User: The target is RPAC2, a subunit of Drosophila melanogaster DNA-directed RNA polymerases I and III.

Target sequence: MGALAELAGDEKNGEGSRTFVFTNEGHTLGNALKTIIARYPEVDFCGYTIPHPTEQKLHFRIQSRRDRAIDILKRGLEDLEGLCDHTIVTFEKEMAEFNAMKVEN

Starting antibody Fv, numbered sequentially along each chain: VH: EVQLVQSGAEVKKPGESLKISCKGSGYNLTYDYIGWVRQMPGKGLEWMGIIFPLDSRIRYSPSFQGQVTISADKSITTAYLQWSSLKASDTAMYYCARLNVYDDVNGFSLWGQGTLVTVSS VL: DIVMTQTPLSSPVTLGQPASISCRSSQSRYYFFFPYPLSWLQQRPGQPPRLLIYEVSNRYSGVPDRFSGSGAGTDFTLKISRVEAEDVGVYYCMQDSPHSATFGGGTKVEIK

Model: Every structure and binding outcome here is a computed prediction, not a measurement.

User: The first candidate combines heavy-chain V101P with light-chain F33Y and Y36N. The valine touches target D85, H86 and V89, the phenylalanine meets target I36, D79 and L83, and the tyrosine has no stable contact. Should I expect a boost in binding?

Model: No, expect a steep decline. No reliable pose emerges, so contacts cannot explain the loss.

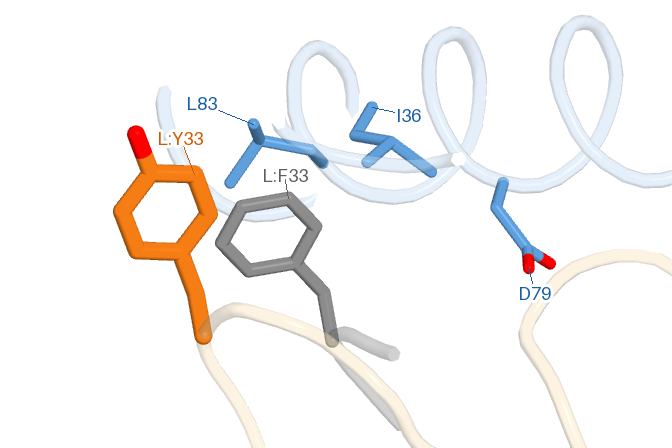
Light-chain F33Y, with the old side chain gray, the new one orange, and target I36, D79 and L83 blue. Here and below, any dashes link polar atoms that lie close in one sampled model; the text goes by what most predictions agree on, which may be fewer bonds.

User: Light-chain S28 makes a backbone hydrogen bond with target R75, while light-chain H99 touches target E78 and hydrogen-bonds to E81. Are S28Q and H99N likely to reinforce the interaction?

Model: No, it is likely to be badly undermined. The binder cannot be placed reliably, and neither mutation can be singled out.

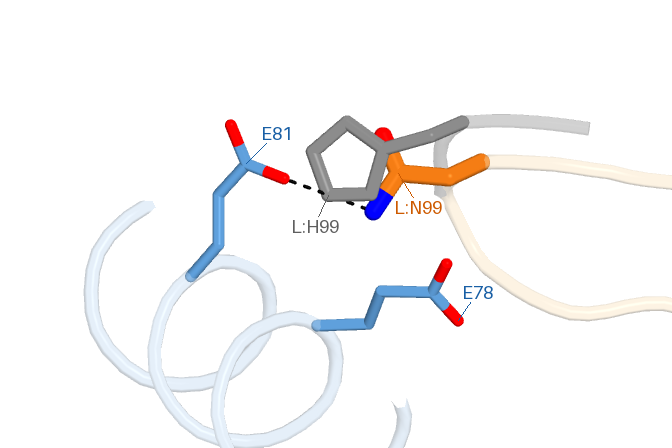
Light-chain H99N beside target E78 and E81.

User: Heavy-chain R57 forms salt bridges with target E81 and D85, and light-chain F32 rests against target I36 and R39. Does the R57H, F32W candidate outperform the incumbent?

Model: It is predicted to underperform severely, with no dependable pose. Mostly uncharged histidine may fail to replace those bridges, or tryptophan may be too bulky.

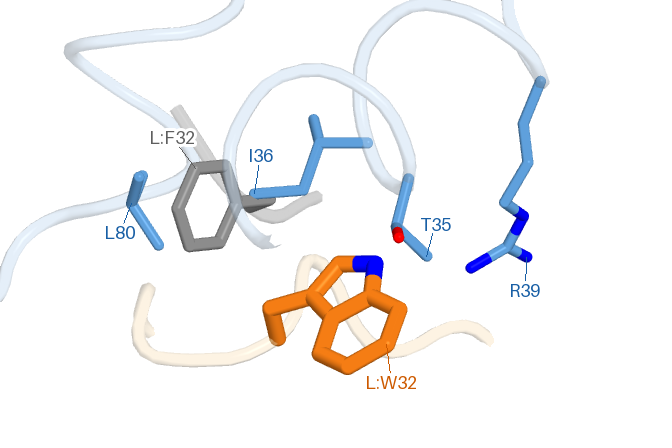
Light-chain F32W near target T35, I36 and R39, with the old binder overlaid on the new pose.

User: Consider heavy-chain L54Y and N100D with light-chain F33Y and Y36N. The leucine touches target E92, the phenylalanine meets target I36, D79 and L83, and the others lack stable contacts. Is this favourable or unfavourable?

Model: Favourable, by prediction, making this the incumbent. Heavy-chain Y54 reaches target I88 and hydrogen-bonds to E92, while light-chain Y33 hydrogen-bonds to target H86. The added hydroxyls plausibly help. Both light-chain mutations also appear in the first candidate, so context matters.

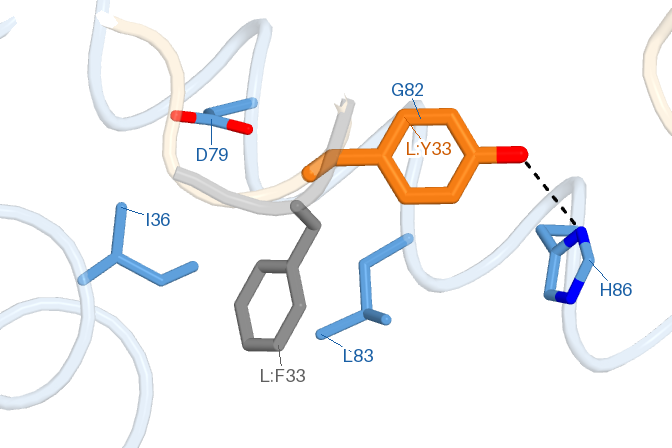
Light-chain F33Y among target I36, D79, G82, L83 and H86.

User: Light-chain Y33 now bonds to target H86, light-chain H99 touches target E81, and heavy-chain N28 has no regular partner. Should I expect Y33F, H99R and N28T to boost binding?

Model: No, expect a large drop. Phenylalanine lacks the hydroxyl, but without a trustworthy pose the cause stays unclear.

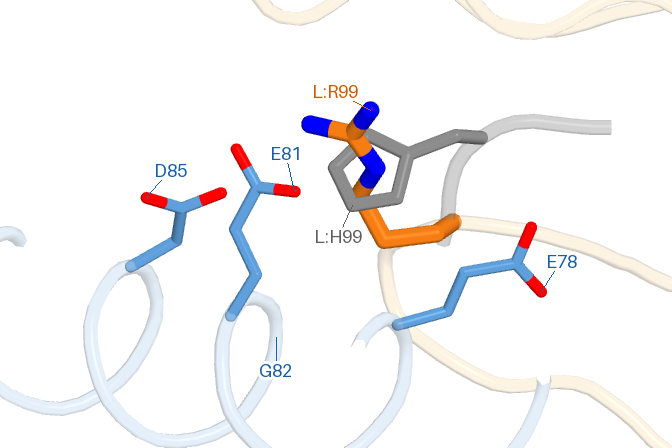
Light-chain H99R near target E78, E81, G82 and D85.

User: Heavy-chain D104 hydrogen-bonds to target H86, light-chain Y31 lies against target R75 and D79, and light-chain H99 touches target E81. Would D104M, Y31D and H99K reinforce the interaction?

Model: No, predicted binding is left about as is, and the incumbent stays. In a shifted pose, the methionine touches target H86 and the lysine forms a salt bridge with target E81. The new aspartate approaches target D79, so repulsion may offset that attraction.

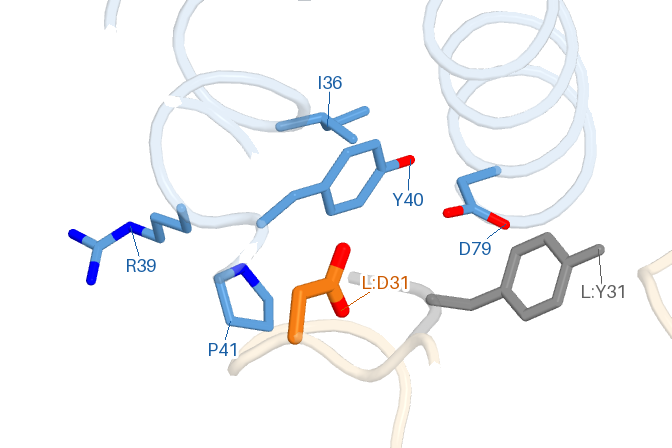
Light-chain Y31D near target Y40 and D79, with the old binder overlaid on the new pose.

User: Heavy-chain Y33 hydrogen-bonds to target D85, and heavy-chain Y102 covers target V89, T90 and K93 and bonds to E94. Is it correct that Y33N with Y102N outperforms the incumbent?

Model: Incorrect; it fares far worse in prediction, with no settled pose. Losing two aromatic rings together may remove too much packing surface.

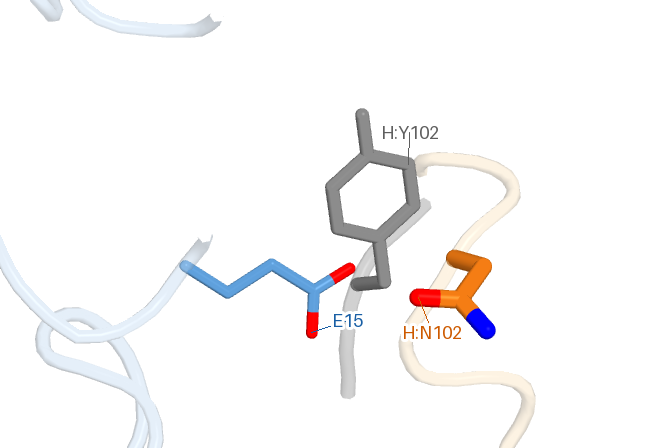
Heavy-chain Y102N and target E15, with the old binder overlaid on the new pose.

User: Take heavy-chain Y54L, Y102R and N106L with light-chain Y33F. The tyrosines bond to target E92, E94 and H86 respectively, and the asparagine has no stable contact. State whether this is favourable.

Model: It is predicted to be unfavourable. All three side-chain hydrogen bonds disappear, and heavy-chain R102 brings positive charge near target K93. Either effect could contribute.

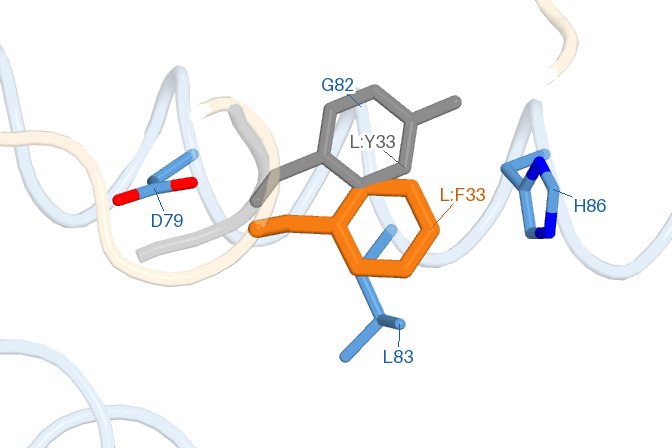
Light-chain Y33F with target D79, G82, L83 and H86.

User: What about heavy-chain N28T and D103P with light-chain Y33F and N36F? Only the tyrosine consistently touches the target, at D79, G82, L83 and H86. Should I expect a boost?

Model: No, expect a sharp decline. Proline might distort the heavy-chain CDR3 loop, but the pose is too uncertain to tell.

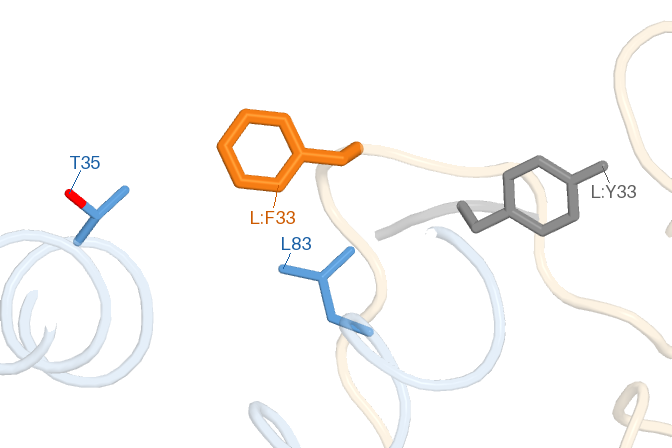
Light-chain Y33F near target T35 and L83, with the old binder overlaid on the new pose.

User: Heavy-chain Y102 bonds to target E94, light-chain Y31 meets target R75 and D79, and light-chain F32 lies against target I36 and R39. Are Y102F, Y31G and F32Y likely to reinforce binding?

Model: No, modelled binding is greatly undermined, leaving no credible pose. Glycine removes a contacting ring and may loosen the loop, though its effect is not isolated.

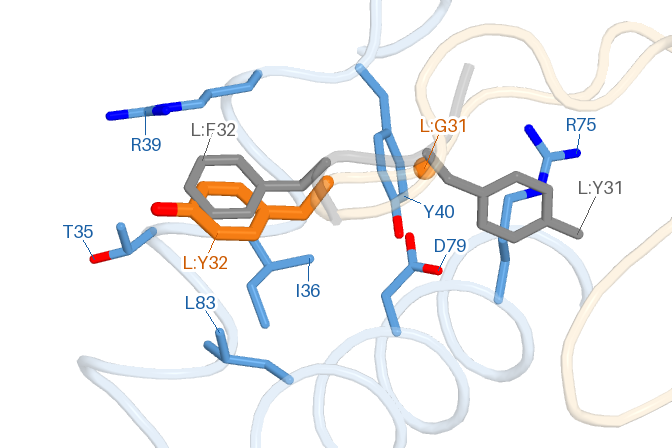
Light-chain F32Y and Y31G near target I36, R39, R75 and D79.

User: Heavy-chain Y31 touches target V89, E92 and K93; heavy-chain V101 touches target D85, H86 and V89; light-chain Y30 touches target Y40 and P41. Does combining Y31W, V101F and Y30D beat the incumbent?

Model: No, it is predicted to fall far short. With no reliable placement, crowding by the larger rings is only a guess.

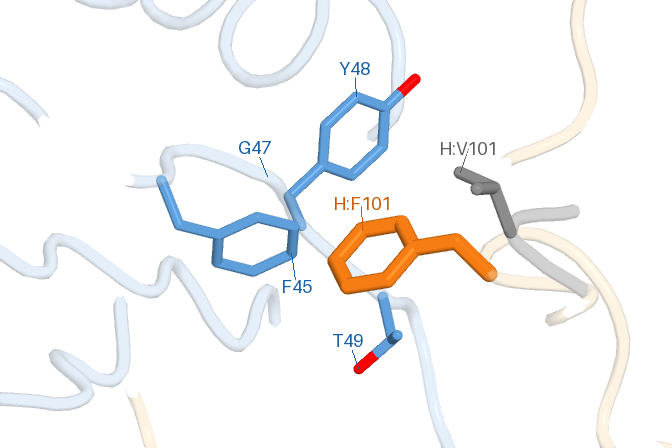
Heavy-chain V101F near target F45, G47, Y48 and T49, with the old binder overlaid on the new pose.

User: Consider heavy-chain V101P, Y102A and N106K. The valine meets target D85, H86 and V89, the tyrosine spans target V89, T90, K93 and E94, and the asparagine lacks a partner. Favourable or unfavourable?

Model: Favourable in the prediction, and it becomes the incumbent. Proline keeps most of valine's contacts, alanine touches only target V89, and lysine grazes target H86. Heavy-chain D100 gains a salt bridge with target K93, perhaps because removing the ring makes room.

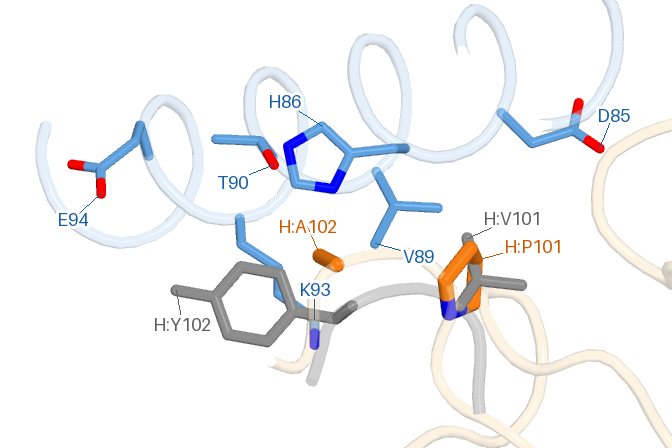
Heavy-chain Y102A and V101P with target D85, H86, V89 and K93.

User: Heavy-chain P101 and light-chain Y33 both hydrogen-bond to target H86, the former through the backbone. Should I expect the reversions P101V and Y33F to boost binding?

Model: No, a decline is expected, though with some doubt. Both bonds vanish, as does the salt bridge to target K93. Heavy-chain A102 and D103 bond to target H86 instead, possibly compensating in part.

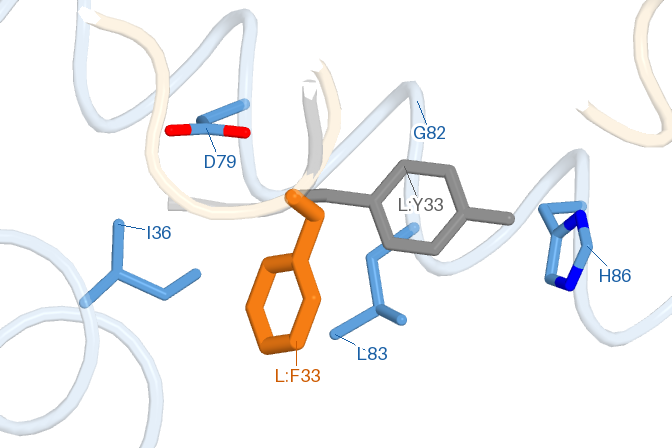
Light-chain Y33F among target I36, D79, L83 and H86.

User: Heavy-chain L99R and D104P and light-chain P35G all replace residues without stable target contacts. Is the interaction likely to be reinforced?

Model: Yes, reinforcement is predicted, and all three carry forward. Only the new proline even brushes the target, at H86. Elsewhere, light-chain S97 and H99 gain hydrogen bonds to target E78 and D85 respectively, suggesting an indirect effect through loop shape.

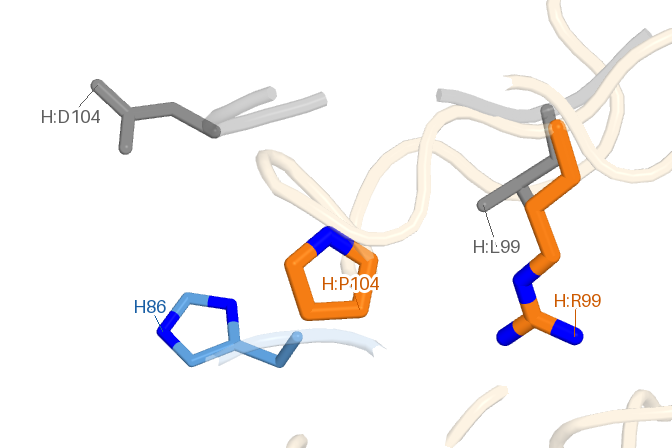
Heavy-chain D104P and L99R with target H86, the old binder overlaid on the new pose.

User: Light-chain Y33 contacts target D79, L83 and H86, and light-chain P98 rests on target E78 and G82. Is it correct that Y33L with P98N outperforms the incumbent?

Model: Correct; it is predicted to bind better and takes over. Leucine keeps the backbone bond to target D79 and fits against G82, L83 and H86, suggesting that nonpolar packing suffices without a ring. Asparagine adds a backbone hydrogen bond with target E78. Either mutation could drive the gain.

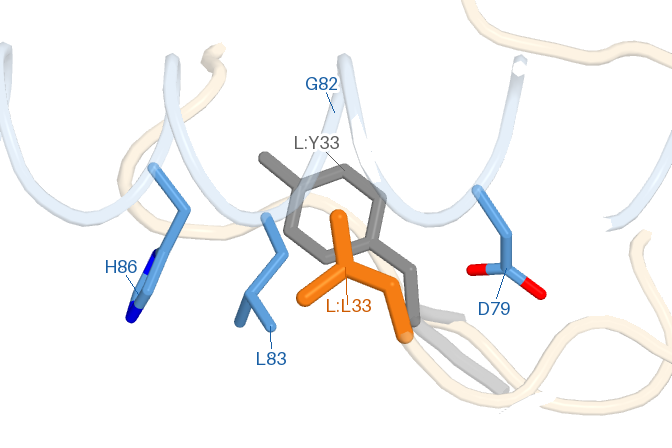
Light-chain Y33L against target D79, G82, L83 and H86.

User: Which design is best overall?

Model: This last incumbent, predicted to bind far better than the start, with a confidently modelled interface. It carries heavy-chain L54Y, L99R, N100D, V101P, Y102A, D104P and N106K, plus light-chain F33L, P35G, Y36N and P98N.

Final sequence: VH: EVQLVQSGAEVKKPGESLKISCKGSGYNLTYDYIGWVRQMPGKGLEWMGIIFPYDSRIRYSPSFQGQVTISADKSITTAYLQWSSLKASDTAMYYCARRDPADPVKGFSLWGQGTLVTVSS VL: DIVMTQTPLSSPVTLGQPASISCRSSQSRYYFLFGNPLSWLQQRPGQPPRLLIYEVSNRYSGVPDRFSGSGAGTDFTLKISRVEAEDVGVYYCMQDSNHSATFGGGTKVEIK

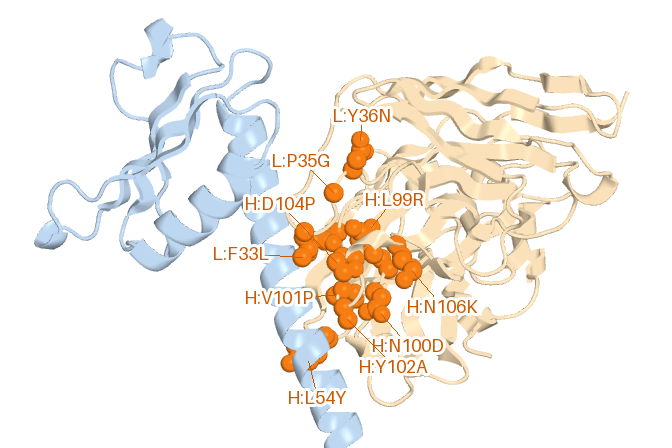
The final complex, with the target pale blue, the binder pale orange and side chains that differ from the start as orange spheres.

User: What does this target want from a binder?

Model: The predictions favour nonpolar packing combined with polar partners for a largely helical, acidic surface. Heavy-chain R57 and R59 supply positive charge to target E81, and heavy-chain D100 pairs with target K93. Heavy-chain Y33 and Y54 hydrogen-bond to target D85 and E92, while heavy-chain F52 and compact P101 cover target D85 and V89.

Aromatic light-chain Y30, Y31 and F32 cover the patch around target I36, R39, Y40 and R75. Light-chain position 33 suits leucine or tyrosine, and light-chain S97, N98 and H99 provide hydrogen bonds to target E78 and E81.

Because the mutations come in groups, individual warnings are tentative. The predictions argue against stripping or enlarging those light-chain aromatics, restoring phenylalanine at light-chain 33, removing heavy-chain R57 or Y33, and placing a bulky ring at heavy-chain 101 or positive charge at heavy-chain 102.